The binder covered a surface made of a cysteine-rich loop, a short helix and the C-terminal tail of its target, a 2Fe-2S ferredoxin-type domain-containing protein from Gammaproteobacteria. Every structure and outcome here came from computation, and no affinity was measured.

Target: MITITFIDHGNHATDVEAEVGTSLMQAAANNAIDGIVAECGGCCSCATCRCYLDEEWVSKVAPAEGMEKAMLECEEDERPHARLSCQVTLTENMNGMTVYLPENQY

Starting design, an 88-residue minibinder: QRVRLMILRLWAKKFEIYAEILKEKAKTEKDAEEIAEEFGEHVRERIREILEENGENDEELPERVKRKSIKMLRKYYEVLQEEKAANQ

Co-folded model of the target and the binder:
Amino acid sequence: MITITFIDHGNHATDVEAEVGTSLMQAAANNAIDGIVAECGGCCSCATCRCYLDEEWVSKVAPAEGMEKAMLECEEDERPHARLSCQVTLTENMNGMTVYLPENQY
Amino acid sequence: QRVRLMILRLWAKKFEIYAEILKEKAKTEKDAEEIAEEFGEHVRERIREILEENGENDEELPERVKRKSIKMLRKYYEVLQEEKAANQ
Repeated sequence: MITITFIDHGNHATDVEAEVGTSLMQAAANNAIDGIVAECGGCCSCATCRCYLDEEWVSKVAPAEGMEKAMLECEEDERPHARLSCQVTLTENMNGMTVYLPENQY
Repeated sequence: QRVRLMILRLWAKKFEIYAEILKEKAKTEKDAEEIAEEFGEHVRERIREILEENGENDEELPERVKRKSIKMLRKYYEVLQEEKAANQ
């Protein structure tokens, strides 16, 4: 189990415990984090799972590749460190990671 | 808040449906363009309905989601074609 801190658009922090080997999206959904819904069936194109890694944690997460990277490039949002949370598999190195949520996915 | 969640769930569900349709049926880039336009129109109309049913007045949101939907699904097709070519 590791702890992830989600920061919503209003700067409200929620700490959740999540199992290593599950996705960041699943951690959010299992803990009723607003702004991420687990509707993505694994196609890497889910419009409902975008999040932003805190700068200090980016090096602890494998970078976005392939379809995820392409989908992220479609965003007109210039905010750095964007990820699709369904594509981030939790590891021990992510214990304590801070993740920012957008105001909306659209 | 509740309206936003309704729209988000609709969009995610429809995106997966249309992505699968595109993956199964698009044989040319023109096919993909037509499917993406159908997706964009469908979500625009559904979002418009949700907004009206909930007393919301936002003329820009349906159009923005339509444009984003078309862009994303067409990009999805492009990546599928690049992956196919890379497997030669």

The binder's helix 1 (Arg4 to Glu16) lay against the target's loop and tail. Its helix 3 (Leu61 to Leu80) ran from the tail along the target's helix, Met67 to Cys74. Each step mutated the incumbent, the best binder so far.

We looked first at E16F/Y76H, and the predicted call was little change in binding. On helix 1, Glu16 had touched target Cys40, whereas phenylalanine lay against Gly41 and Cys43. On helix 3, His76 kept the tyrosine's contacts with target Ser45 and Met67, suggesting that a smaller ring could serve. The incumbent stayed.

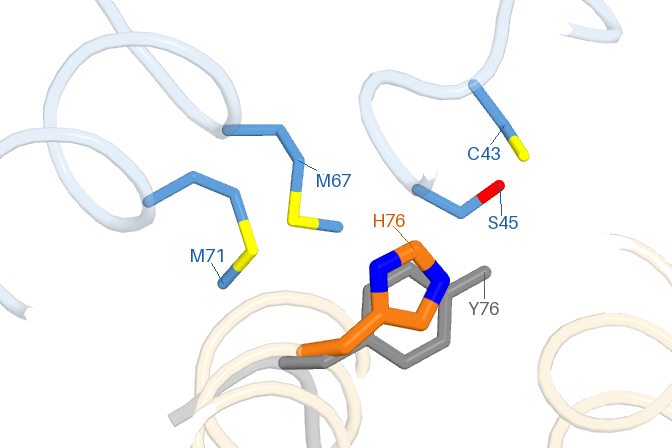
Y76H near target Ser45, Met67 and Met71, with the old side chain gray, the new one orange and target residues blue. Throughout, dashed lines are the polar contacts of just the one model drawn; the text follows the consensus of the predictions, so the two can differ.

With L8F/R9M/K71Y/Y76W, predicted binding deteriorated sharply relative to the incumbent. Leu8 had nestled against target Val37, Thr48 and Gln105, Arg9 had paired with target Glu39, and Lys71 had hydrogen-bonded to the target's Cys74 backbone. The variant could not be placed reliably, so added bulk and lost charges were only suspects.

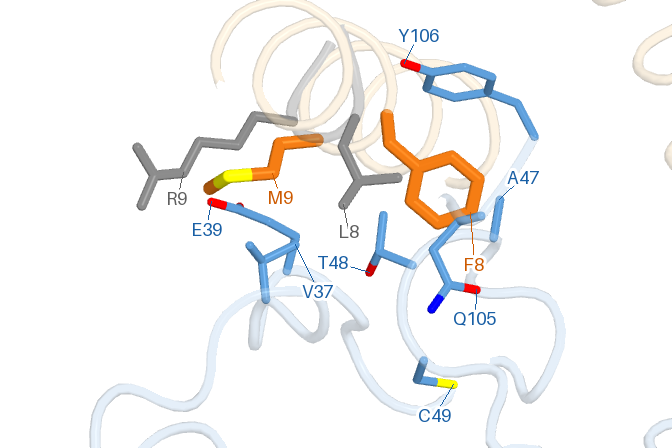
L8F/R9M, overlaid on the earlier pose, near target Val37, Glu39 and Thr48.

The model said F15R/E16A/L61P/K68R weakened the interface. Arg15 traded the phenylalanine's packing on target Ser45 and Ala47 for backbone hydrogen bonds to Ser45 and Cys46, while Ala16 only grazed the loop. Arg68 preserved the salt bridge to target Glu75. Pro61 lost the leucine's contact with target Tyr106 and may have disturbed helix 3, since proline lacks a backbone NH.

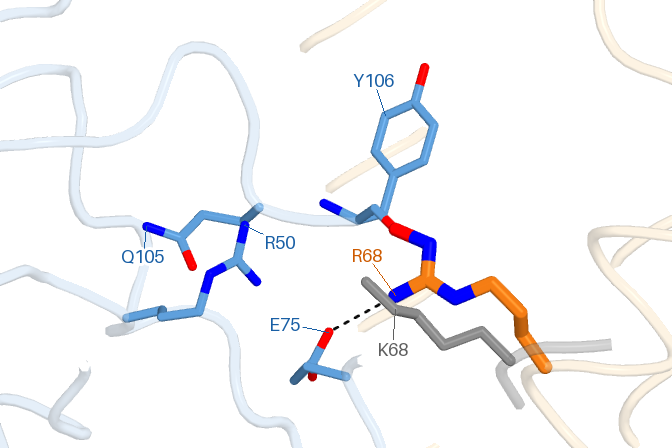
K68R near target Arg50, Glu75 and Tyr106.

What L5I/K68W/M72W/K75F did to predicted binding was weaken it greatly, leaving no trustworthy pose. Binder position 5 had hardly been involved, but Lys68 had paired with target Glu75, and Met72 and Lys75 had rested on target Met71. Rigid rings in place of these flexible chains probably crowded the target's helix.

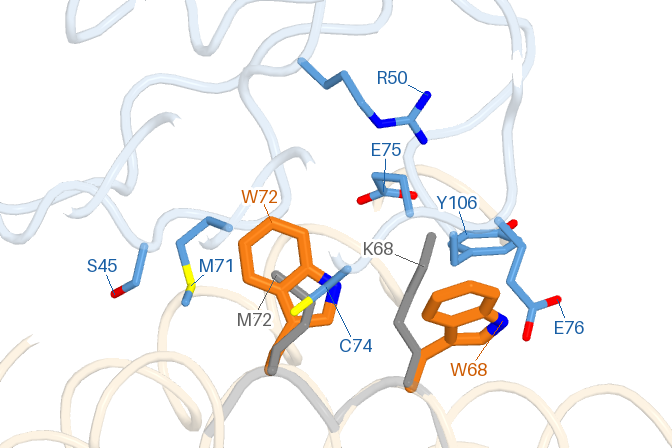
K68W/M72W, overlaid on the earlier pose, near target Met71, Cys74 and Glu75.

Next came R4L/K75A, and the call was much weaker predicted binding. Arg4 had hydrogen-bonded to the backbone of target Glu103, which a leucine side chain cannot do. Alanine was presumably too short to cover target Ala70, Met71 and Cys74 as Lys75 had. No dependable pose emerged to test either idea.

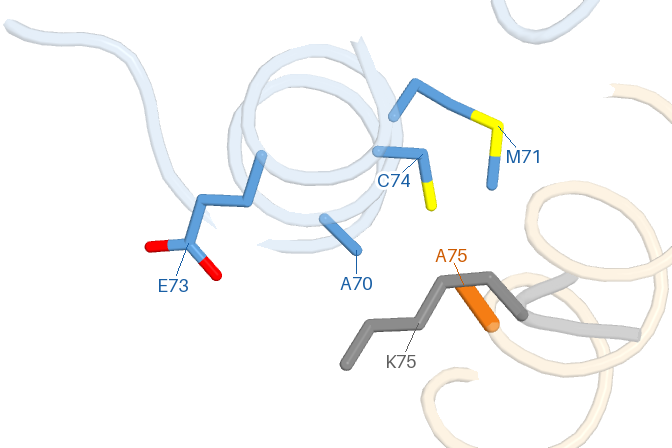
K75A near target Ala70, Met71 and Cys74.

For E16R/L61W/R64Y/M72T, expected binding fell far below the incumbent's, and the placement became uncertain. The mutations reversed a charge beside target Cys40 and shortened the side chain on target Met71. They also put large rings where Leu61 and Arg64 had held target Tyr106. Blame could not be apportioned.

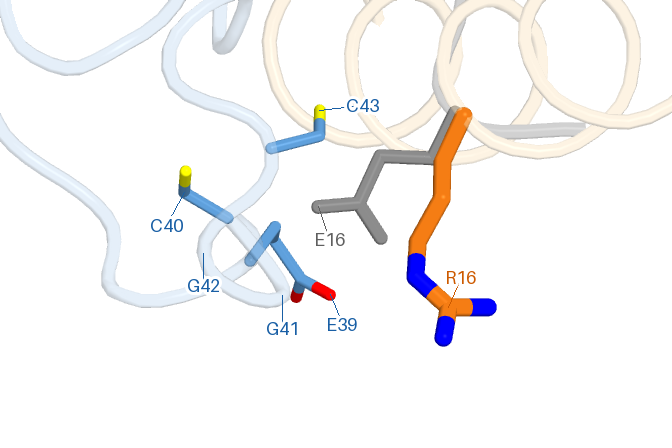
E16R, overlaid on the earlier pose, near target Glu39, Cys40 and Gly41.

According to the model, I7V/V65D badly weakened the interface, and no convincing complex formed. Ile7 and Val65 had both pressed on target Tyr106 from different helices. Trimming one and charging the other plausibly spoiled a hydrophobic seat for that ring.

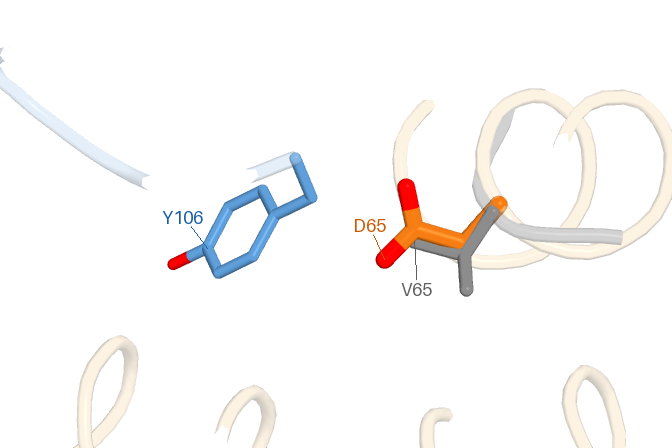
V65D, overlaid on the earlier pose, near target Tyr106.

The predicted effect of R4Y/K75L was to weaken binding severely, again without a reliable pose. Both side chains lost their positive charge, Arg4 beside target Glu103 and Lys75 over target Ala70, Met71 and Cys74. As these positions had again changed together, either might have been responsible.

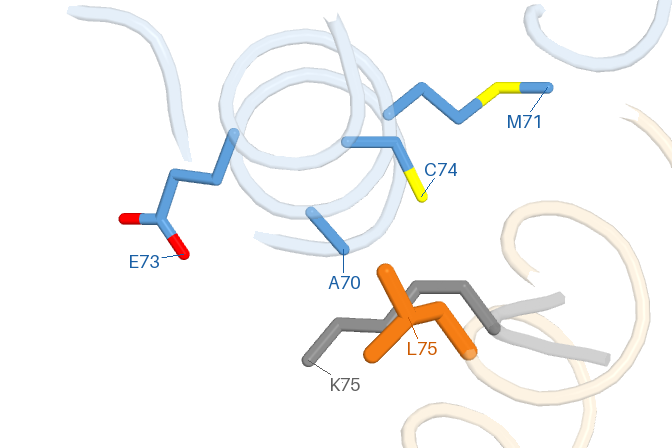
K75L near target Ala70, Met71 and Cys74.

We then looked at L8D/F15M, and the predicted call was enhanced binding. Asp8 kept the leucine's contacts with target Val37 and Gln105, left Thr48, reached Asn104 and Tyr106, and hydrogen-bonded to the Gln105 backbone. A polar group seemed to suit this stretch of tail. Met15 settled on target Cys46 instead of Ser45 and Ala47. Although Arg9 lost its salt bridge to target Glu39, the pair was carried into a new incumbent.

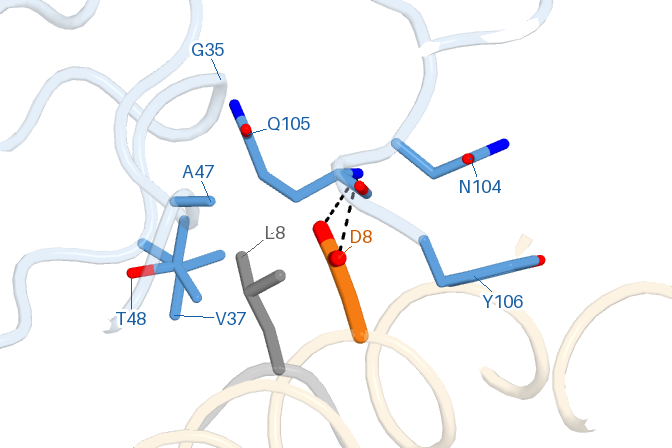
L8D near target Val37, Asn104, Gln105 and Tyr106.

With A19L/L61W, predicted binding deteriorated relative to that incumbent. Leu19 leaned on target Ser45, which alanine had only brushed, and Trp61 touched target Tyr106 as leucine had. The contacts did not explain the decline.

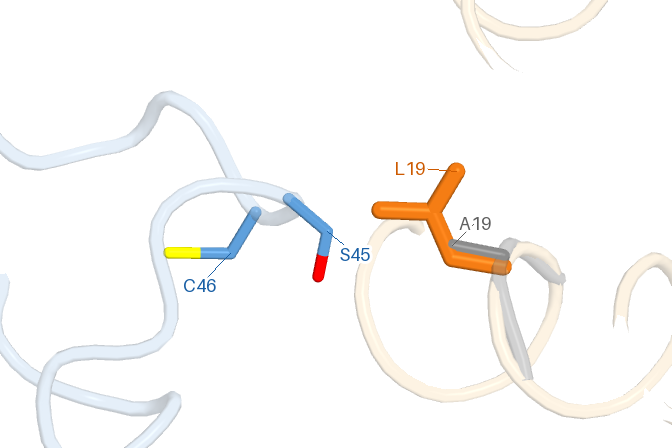
A19L near target Ser45 and Cys46.

The model said K13R/Y76M strengthened the interface, and both mutations were kept. Arg13, like the lysine, only skimmed target Glu39. Met76 met the same target residues as the tyrosine, Ser45, Met67 and Met71, though its flexible chain may have fitted the methionines better. Elsewhere, binder Arg4 regained a hydrogen bond to the target's Glu103 backbone.

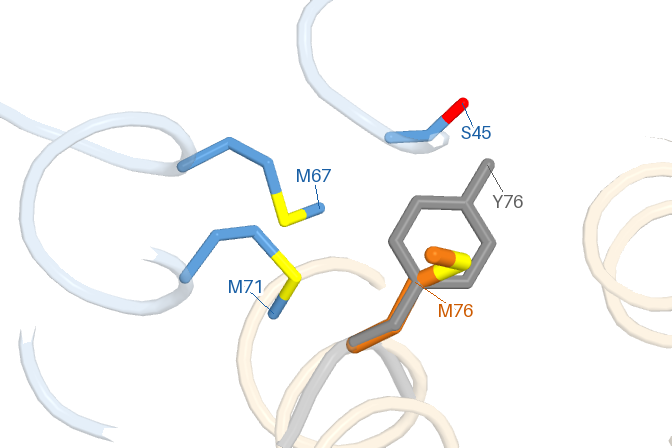
Y76M near target Ser45, Met67 and Met71.

What R4W/R13H/K68N/L80I did to expected binding was cut it drastically, with no credible pose. Arg13 had been peripheral, but Arg4 had gripped target Glu103 and Asn104, and Leu80 had lain on target Met67. Short, neutral Asn68 could not replace the lysine's salt bridge to target Glu75 and probably fell short of the Gln105 and Tyr106 backbone too.

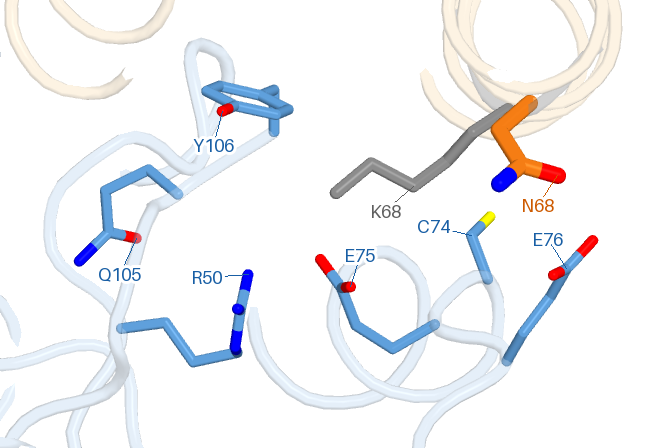
K68N, overlaid on the earlier pose, near target Glu75, Gln105 and Tyr106.

For M15F/M76L, the predicted call was greatly reduced binding. The restored Phe15 spread over target Ser45, Cys46, Ala47 and Met71, whereas methionine had touched Cys46 and Thr48. Leu76 lost target Met71, as did binder Lys75. The ring may have displaced helix 3, or branched leucine may have lacked the reach.

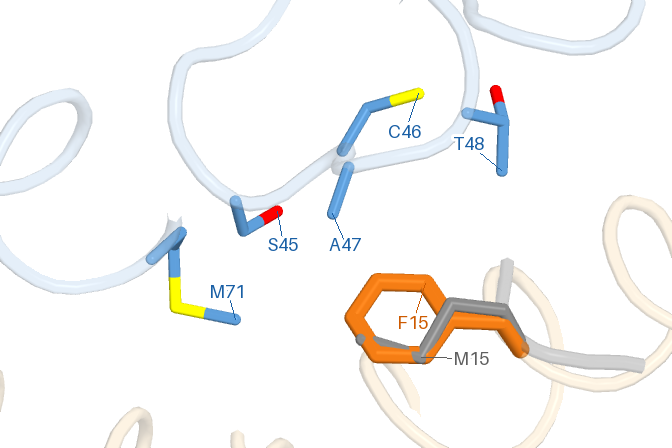
M15F near target Ser45, Cys46, Ala47 and Met71.

With R4D/L5R/E29K/R46G, predicted binding improved, and the whole set entered the incumbent. Asp4 gave up the arginine's hydrogen bond to the backbone of target Glu103 and formed one with Tyr106, despite sitting near Glu103's like charge. Arg5 took over that backbone bond and added a salt bridge to target Asp34, where leucine had made no lasting contact. The arginine's job had apparently moved one position along. Lys29 and Gly46, on helix 2, stayed clear of the target.

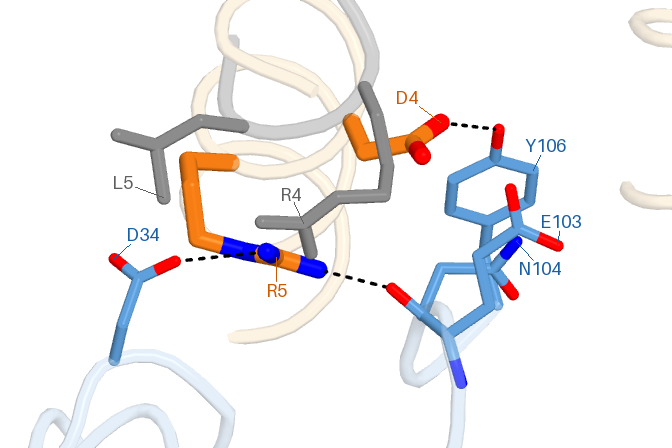
R4D/L5R near target Asp34, Glu103, Asn104 and Tyr106.

In the model, D8W/A19I weakened the interface markedly. Trp8 extended to target Gly35 and Thr48 but lost the aspartate's hydrogen bonds to the Gln105 and Tyr106 backbone, and binder Arg5 let go of target Glu103. Ile19 made no stable contact, where alanine had grazed target Ser45. Broader packing seemed a poor substitute for polar bonds to the tail.

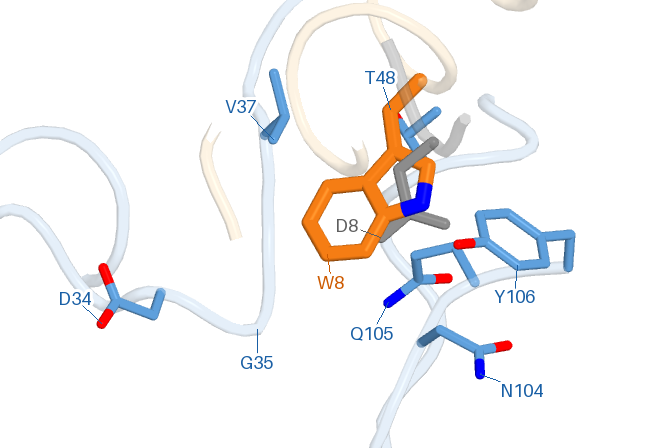
D8W near target Gly35, Val37, Gln105 and Tyr106.

What D8E/E41R did to predicted binding was leave it about level, so the incumbent stayed. Glu8 retained the hydrogen bond to the target's Gln105 backbone and touched Tyr106 without bonding to it, suggesting that either acid could serve. Binder position 41, on helix 2, was out of contact before and after.

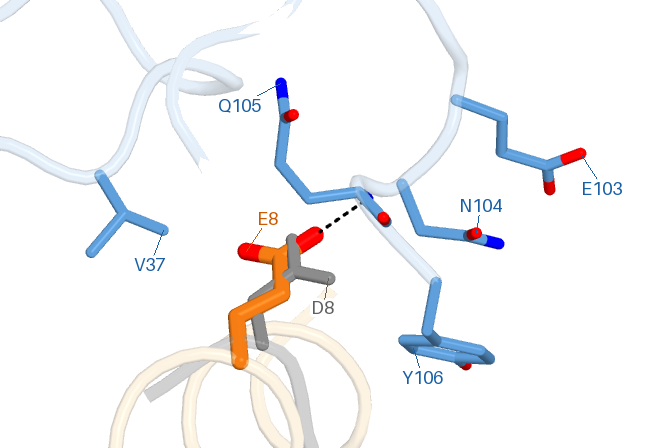
D8E near target Val37, Gln105 and Tyr106.

The best design overall carried R4D/L5R/L8D/K13R/F15M/E29K/R46G/Y76M. Its interface was confidently modelled, and its predicted binding far exceeded that of the starting design.

Final design: QRVDRMIDRLWARKMEIYAEILKEKAKTKKDAEEIAEEFGEHVREGIREILEENGENDEELPERVKRKSIKMLRKMYEVLQEEKAANQ

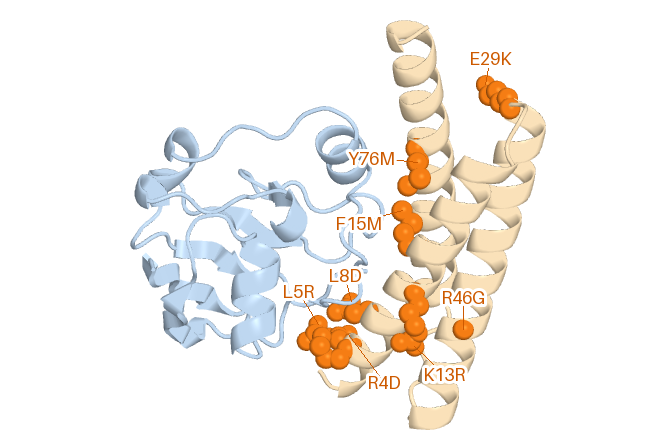
The whole final complex, with the target pale blue, the binder pale orange and side chains that differ from the start as orange spheres.

No mutation was tried alone, so the lessons were inferences from combinations. At the target's tail, the predictions favored a seat for Tyr106 built from binder Ile7, Trp11, Leu61 and Val65. Around it they favored polar partners: Asp4, an acid at position 8, and Arg5 reaching target Asp34 and Glu103. Binder Lys68 linked that tail to target Glu75, and Arg64 paired with target Glu76.

Along the target's loop and helix, the predictions favored long, flexible side chains: binder Met15 on Cys46, and binder Met72, Lys75 and Met76 around Met71, with Val79 and Leu80 covering target Met67. They disfavored combinations that put aromatic rings at binder positions 4 or 8, enlarged Ala19, charged Val65, or replaced Leu61, Lys68, Met72 or Lys75.